# Fitting a nanobody to a DUF3253 domain

A surface that mixes nonpolar and acidic side chains poses a double problem. A binder must cover the hydrocarbon closely enough to displace water, yet leave each carboxylate either solvated or paired with a polar partner. The target here, a DUF3253 domain-containing protein from Alphaproteobacteria, presents such a surface along a helix and the loop leading into it. All structures and binding effects described here come from prediction rather than experiment.

Target sequence: MIDTNDADQNAASSGANAIGTSDPVAVDPVASVILEVLGAAKPGGFVSPEEVARAVAEARRKRNDPPDLWRRYLAAVKQQAIHLARAGEIQVLRKGQPVGDPARVKGVIRYRLPS

Starting nanobody: EVQLVESGGGLVQPGGSLRLSCAASGFSISDYSMAWFRQAPGKEREFVAESFRSGVTLYGASVVGRFTMSRDDSKNTVYLQMNSLRAEDTAVYYCAAIDRRRYPSRIAYWGQGTLVTVSS

The two are predicted to dock like this:
């Protein structure tokens, strides 16, 4: 059963599934860290996927974790950023310009809040 | 000591509006993401909206475009303006606080809920 409710999926892509739909934590924890890091940046500032992945790693770090723990979260950060960008909640940028399809962008990317 | 107290629920006709409030005590909401959830009879609790410390607000798909969440950190209160109400919006509405920076996967505090009934 994949389909008949695709109109709700468009509305859901703006928020519900990427942001979470179940109690007790509705918004995906990685997505929430993206939003916290971008919100703390200077207005108009850009944030790298590595900066976000480091923040995720620090929220989950245990005493004996290696310094490069953040590398393990980089894929999750990029996936959640695609979800948020498709929902219009953040922008994915290349060379300072918002990309058309955040899932297909190659090269060095940055994130920021819209406007 | 810590409390979240929702208010503003009631009976309203389809197409109508209500404004919910959630007053916090025992902690400062400026340190938290604040969220609204709802639970209709016989259904799982559903995400409605979350207002992050940054000012970003996210909405559930079923309410986007109709509901507006806001926060007033100086009054330690969050609000949910609900417009174009439908029968499907009938539920108990809960306020919640989340420390997204330290414990991003955990609800820190829940309110007791306020009932909204949308019925002709």
């Amino acid at each position: 059963m994949i389909d008949t409710n695709d109109a709700d999926q468009n509305a859901a892509s703006s928020g519900a599934n990427a942001i979470g739909t179940s109690d007790p934590v509705a918004v995906d924890p990685v997505a929430s860290v993206i939003l916290e890091v971008l919100g703390a940046a200077k207005p108009g500032g850009f944030v790298s996927p590595e900066e976000v992945a480091r923040a995720v790693a620090e929220a989950r770090r245990k005493r004996n974790d290696p310094p490069d723990l953040w590398r393990r979260y980089l894929a999750a950060v990029k996936q959640q950023a695609i979800h948020l960008a498709r929902a219009g909640e953040i922008q994915v940028l290349r060379k300072g310009q918002p990309v058309g399809d955040p899932a297909r962008v190659k090269g060095v990317i940055r994130y920021r809040l819209p406007s | 000591e810590v409390q979240l107290v929702e208010s503003g629920g009631g009976l309203v006709q389809p197409g109508g509006s209500l404004r919910l409030s959630c007053a916090a005590s025992g902690f400062s909401i400026s340190d938290y993401s604040m969220a609204w959830f709802r639970q209709a009879p016989g259904k799982e609790r559903e995400f409605v909206a979350e207002s992050f410390r940054s000012g970003v607000t996210l909405y559930g798909a079923s309410v986007v475009g109709r509901f507006t969440m806001s926060r007033d950190d100086s009054k330690n209160t969050v609000y949910l303006q609900m417009n174009s109400l439908r029968a499907e919006d009938t539920a108990v509405y809960y306020c919640a606080a989340i420390d997204r920076r330290r414990y991003p996967s955990r609800i820190a505090y829940w309110g007791q809920g306020t009932l909204v009934t949308v019925s002709s």

Residues are numbered sequentially along each chain, not by an antibody scheme. The nanobody meets the target through two of its binding loops, CDR2 and CDR3, with support from framework residues such as Phe47 and Trp110. Each variant makes one mutation in the current lead, the best design so far, which is initially the starting nanobody.

## CDR2 against the target helix

The first variant changes binder Arg53 to His, replacing a residue that forms a salt bridge with target Glu36. It is predicted to bind worse. No reliable binding geometry emerges, but histidine, shorter and mostly neutral, probably cannot maintain the ion pair.

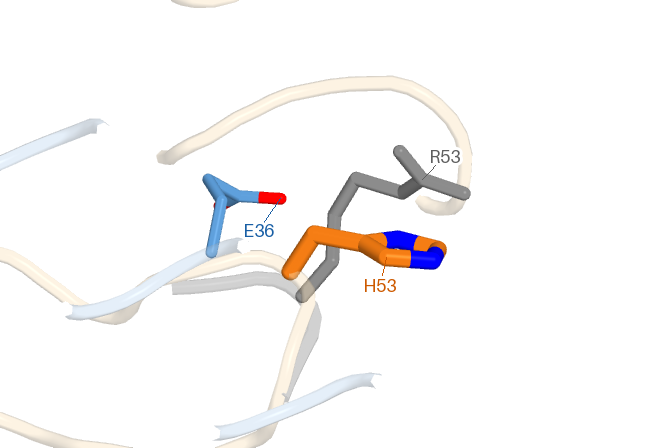
Arg53 to His is overlaid on the earlier pose, with the old side chain gray, the new one orange and target Glu36 blue. The close-ups each come from a single predicted structure, whose polar contacts are dashed; the discussion ignores those that don't recur across predictions.

Binder Leu58 rests against target Ile19, Val27, Leu35 and Glu89. With Leu58 to Phe, the nanobody is predicted to bind worse, and its placement becomes uncertain. A rigid ring may fit poorly in a space that suits leucine's smaller, branched end.

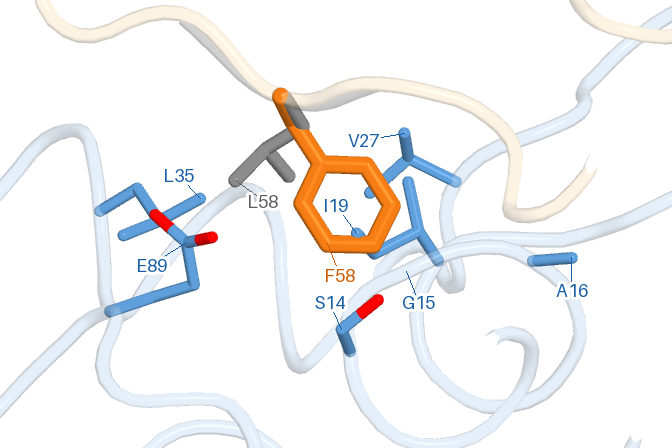
Leu58 to Phe is overlaid on the earlier pose near target Ile19, Val27, Leu35 and Glu89.

Ser54 to Leu enlarges a binder residue lying against target Gly39. This variant is predicted to bind worse. Its contacts are unresolved, but glycine exposes the helix backbone, and a close approach there may leave little room for leucine.

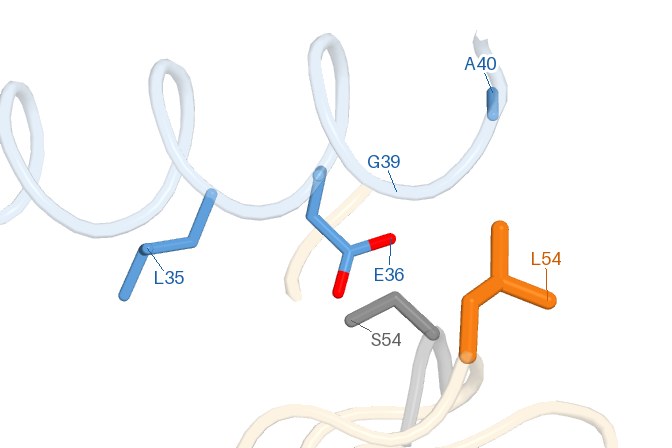
Ser54 to Leu is overlaid on the earlier pose beside target Leu35, Glu36, Gly39 and Ala40.

Binder Val56 makes a nonpolar contact with target Leu35. Mutating Val56 to Phe gives a design that is predicted to bind worse, without a dependable pose. The added bulk could hold neighboring CDR2 residues away from the helix.

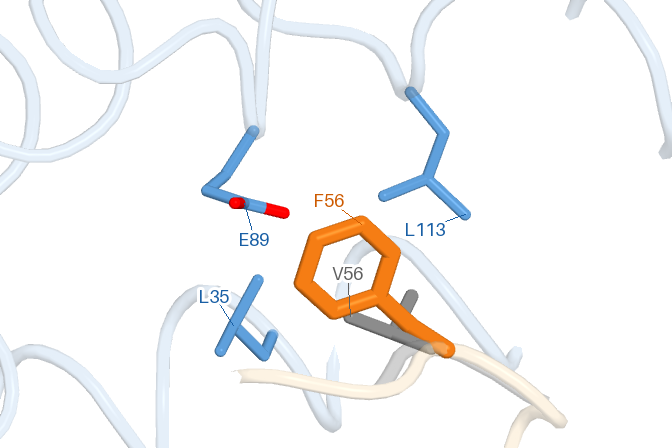
Val56 to Phe is overlaid on the earlier pose near target Leu35, Glu89 and Leu113.

Thr57 to Tyr puts an aromatic ring where the binder only grazes target Glu89. The variant is predicted to bind worse. Its position on the target is unclear, and the slight original contact does not explain the loss.

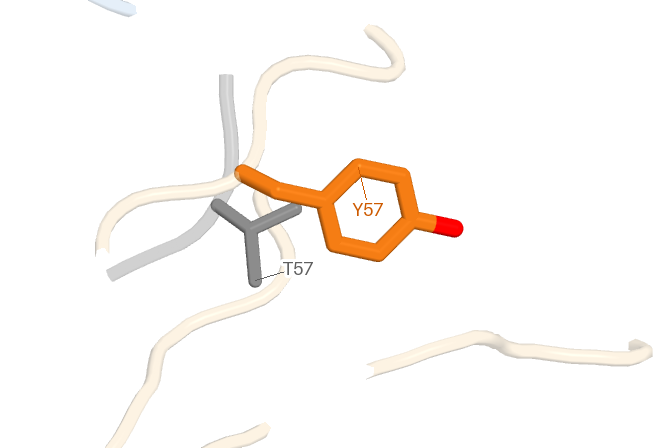
Thr57 to Tyr is shown with no target residue close enough to draw.

The ring of binder Phe52 lies across target Val27, Ser32 and Leu35, and Phe52 to Tyr adds a hydroxyl to it. The resulting nanobody is predicted to bind worse. No clear pose is available, though burying a hydroxyl without a hydrogen-bond partner is a plausible cost.

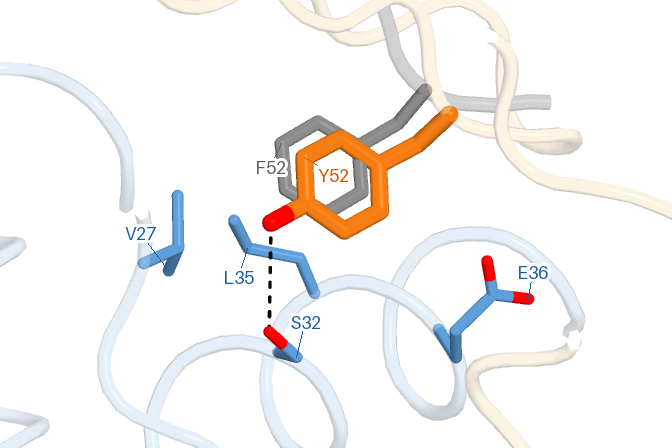
Phe52 to Tyr is shown with target Val27, Ser32, Leu35 and Glu36.

## CDR3 where loop meets helix

Arg100 to Leu removes the charge from a binder residue touching target Ser32 and Glu36. This design is predicted to bind worse and cannot be placed reliably. Leucine probably lacks the reach and polar end that suit these neighbors.

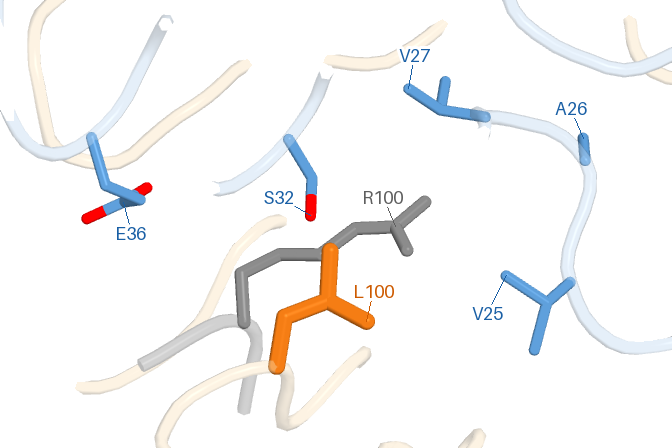
Arg100 to Leu is overlaid on the earlier pose near target Val25, Val27, Ser32 and Glu36.

Binder Ile107 brushes target Pro24 and Val25. After the mutation of Ile107 to Phe, the nanobody is predicted to bind worse. The new contacts are uncertain, and the light original ones offer no clear explanation.

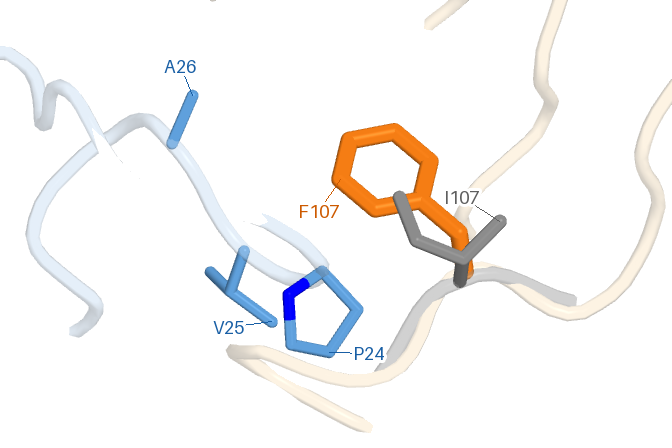
Ile107 to Phe is overlaid on the earlier pose beside target Pro24, Val25 and Ala26.

## The strands and turn of CDR2

Glu50 to Ile places a nonpolar side chain where the binder's glutamate lightly touches target Val27. Despite the apparent chemical match, the variant is predicted to bind worse, with no trustworthy pose. Glutamate may have a role beyond this contact. The starting nanobody remains the current lead.

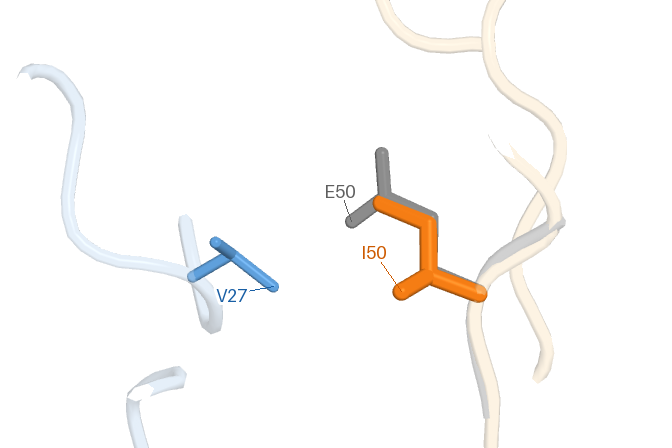
Glu50 to Ile is overlaid on the earlier pose next to target Val27.

Ser54 to Gly removes the binder side chain that rests on target Gly39. The variant is predicted to bind better and becomes the current lead. The pose shifts, leaving Gly54 skimming target Glu36, Gly39 and Ala40. Binder Arg53 gains packing against target Glu36 as binder Arg100 loses it, and binder Ile107 settles against target Val25. Together with the leucine result, this suggests that a small, flexible turn lets the surrounding residues seat more favorably.

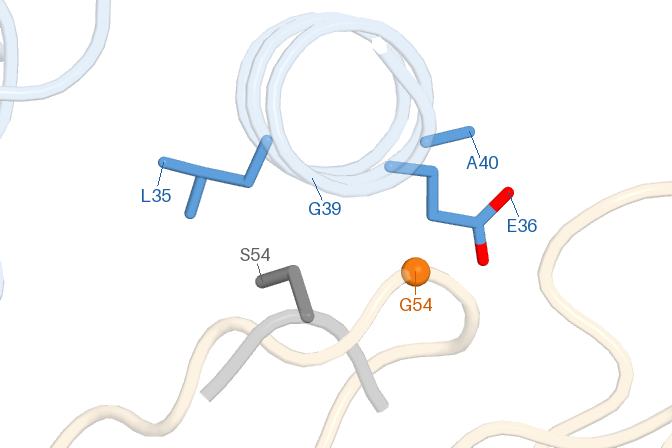
Ser54 to Gly is shown with target Leu35, Glu36, Gly39 and Ala40.

In this new lead, Glu50 to Lys reverses the charge of the binder residue that grazes target Val27. The design is predicted to bind far worse and has no well-defined pose. Since both neutral and positive replacements fare poorly, the carboxylate may help organize the binder's own arginine-rich loops, although the target contacts cannot establish this.

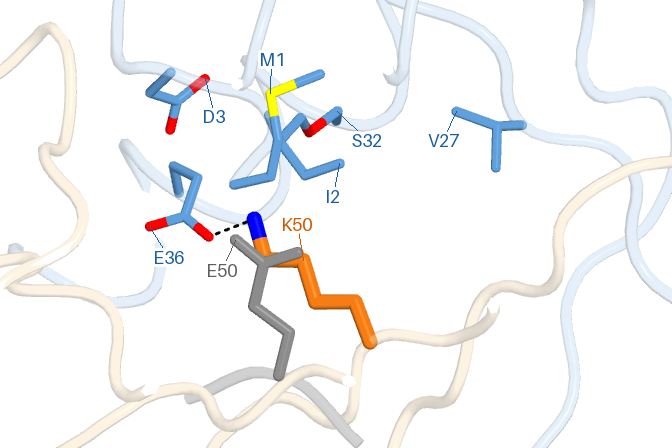
Glu50 to Lys is shown with target residues including Val27, Ser32 and Glu36.

Binder Tyr59 makes a glancing contact with target Asn17. Changing Tyr59 to Glu leaves predicted binding about the same, and the mutation is not kept. The pose moves and the glutamate finds no lasting target partner, suggesting that this position contributes little.

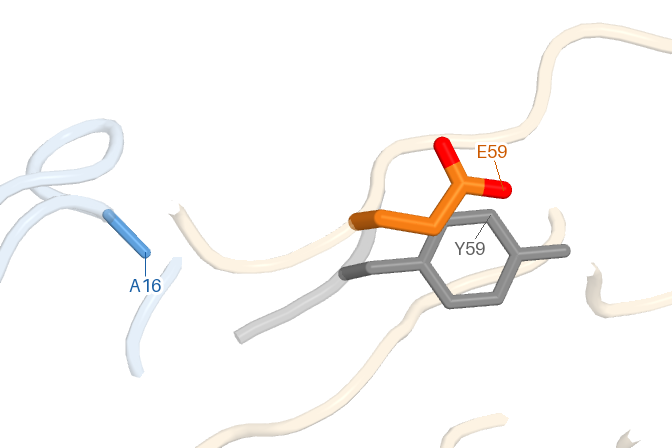
Tyr59 to Glu is shown near target Ala16.

Phe52 to Tyr now recurs in the Gly54 lead, where the ring touches target Glu36 as well as Val27, Ser32 and Leu35. Once more the variant is predicted to bind worse, with uncertain geometry. The same result in two backgrounds strengthens the inference that this site disfavors the hydroxyl.

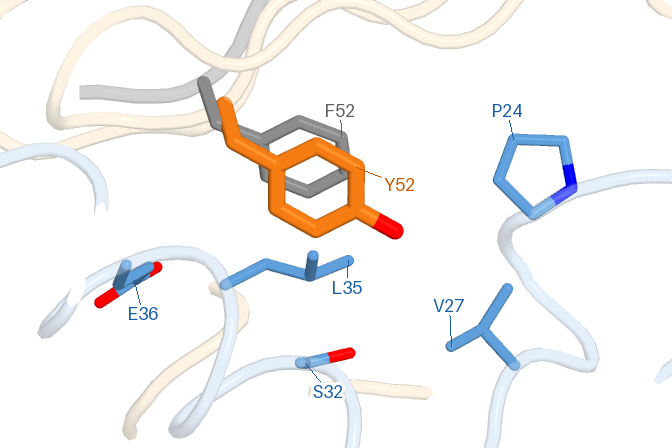
Phe52 to Tyr is shown with target Pro24, Val27, Ser32, Leu35 and Glu36.

## Around the CDR3 and CDR2 tips

Arg102 to Lys exchanges one positive side chain for another at a CDR3 position with no persistent target contact. This variant is predicted to bind better, so Lys102 joins Gly54 in the current lead. The pose shifts, but lysine makes no stable contact either, leaving the gain unexplained.

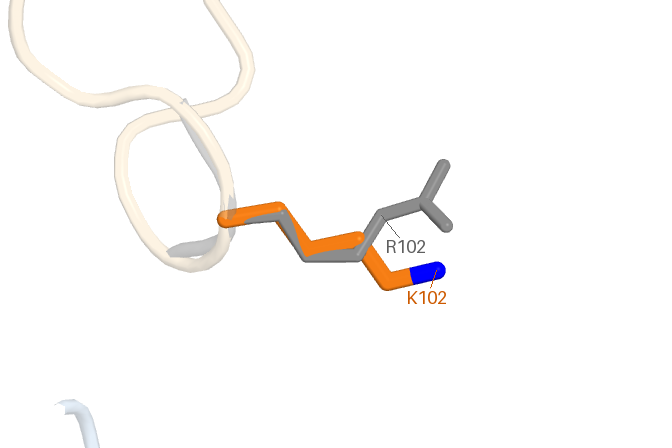
Arg102 to Lys is shown with the old binder overlaid on the new pose and no target residue close enough to draw.

Gly54 to Arg introduces a long, positive side chain where the binder skims target Glu36, Gly39 and Ala40. Even with that acid nearby, the design is predicted to bind far worse. No reliable pose results, but crowding would fit the whole series: glycine outperforms serine, while leucine and arginine each lose to a smaller residue.

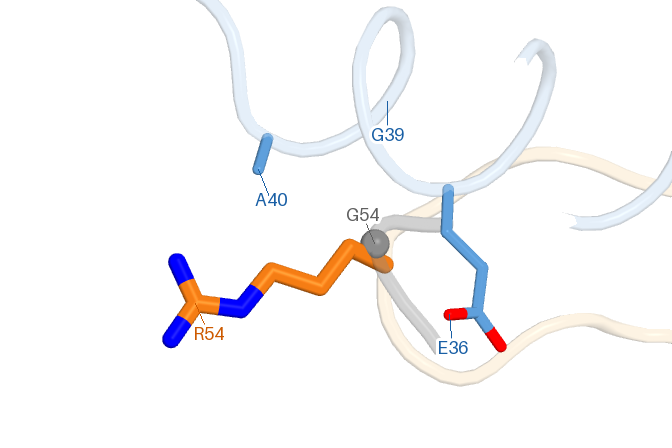
Gly54 to Arg is overlaid on the earlier pose beside target Glu36, Gly39 and Ala40.

Binder Ser105 sits in loose contact with target Asp23, Val25 and Pro29. With Ser105 to Pro, the nanobody is predicted to bind better, and the mutation is carried forward. In the shifted pose, the proline ring nestles against target Val25 and Pro29. Binder Tyr103 now meets target Pro29 and Arg60, and binder Arg100 gains a hydrogen bond to target Ser32. In exchange, binder Pro104 and Ile107 lose their packing against target Pro29 and Pro24, respectively. Proline probably helps both by supplying nonpolar surface and by restricting the loop's backbone.

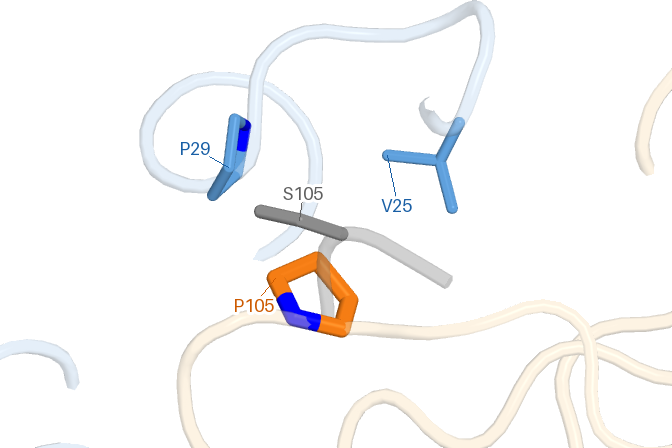
Ser105 to Pro is shown near target Val25 and Pro29, with the old binder overlaid on the new pose.

Binder Arg100 now lies against target Val25 and Ser32, and forms hydrogen bonds to Ser32 and the backbone of target Val27. Arg100 to Lys replaces its guanidinium group with an amine of the same charge. The variant is predicted to bind far worse. Lysine keeps the Ser32 interactions but loses those with Val25 and Val27, and as the pose shifts, binder Ile98 also parts from target Val25. Considered alongside the leucine variant, this suggests that the site needs arginine's broad, planar end, which can donate hydrogen bonds in several directions.

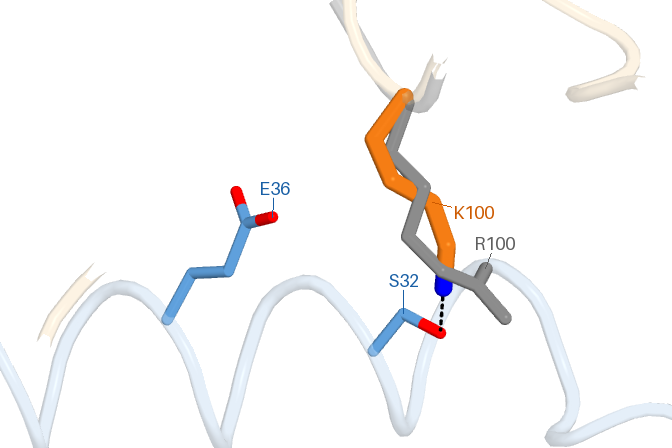
Arg100 to Lys is shown near target Ser32 and Glu36, with the old binder overlaid on the new pose.

## The interface as a whole

The best design combines Ser54 to Gly, Arg102 to Lys and Ser105 to Pro. It is predicted to bind far better than the starting nanobody, and its interface is modelled with confidence.

Final nanobody: EVQLVESGGGLVQPGGSLRLSCAASGFSISDYSMAWFRQAPGKEREFVAESFRGGVTLYGASVVGRFTMSRDDSKNTVYLQMNSLRAEDTAVYYCAAIDRRKYPPRIAYWGQGTLVTVSS

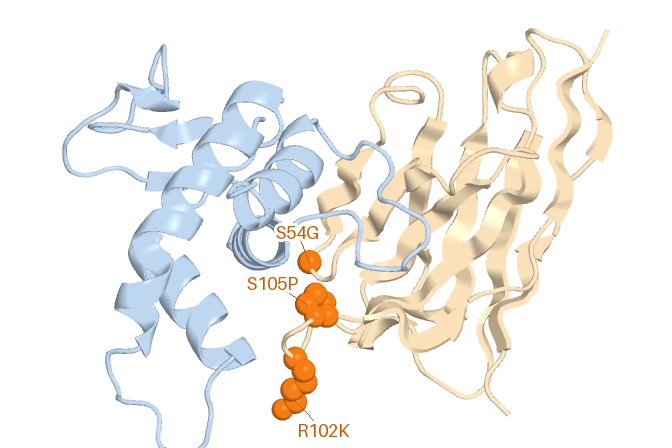
The final complex shows the target in pale blue and the binder in pale orange, with side chains that differ from the start as orange spheres.

The predictions favor a closely fitted nonpolar center, with binder Phe52, Val56 and Leu58 covering the patch around target Val27 and Leu35. In CDR3, they favor proline at 105 against target Val25 and Pro29, flanked by binder Ile98 and Tyr103. The framework adds contacts that no variant tests: Phe47 meets target Ala26 and Val27, while Trp110 touches target Asp23 and binder Arg45 forms a salt bridge with it.

Arginine is preferred at binder position 53, to pair with target Glu36, and at 100, to link target Ser32 with the Val27 backbone. Glycine suits position 54, where CDR2 passes the helix. Glutamate at 50 and lysine at 102 are also favored, for reasons the contacts do not reveal.

The changes to avoid, on these predictions, are bulk at 54, a hydroxyl on the ring at 52, aromatic replacements at 56, 57, 58 or 107, and charge reversal at 50. At position 100, preserving the positive charge alone is not enough.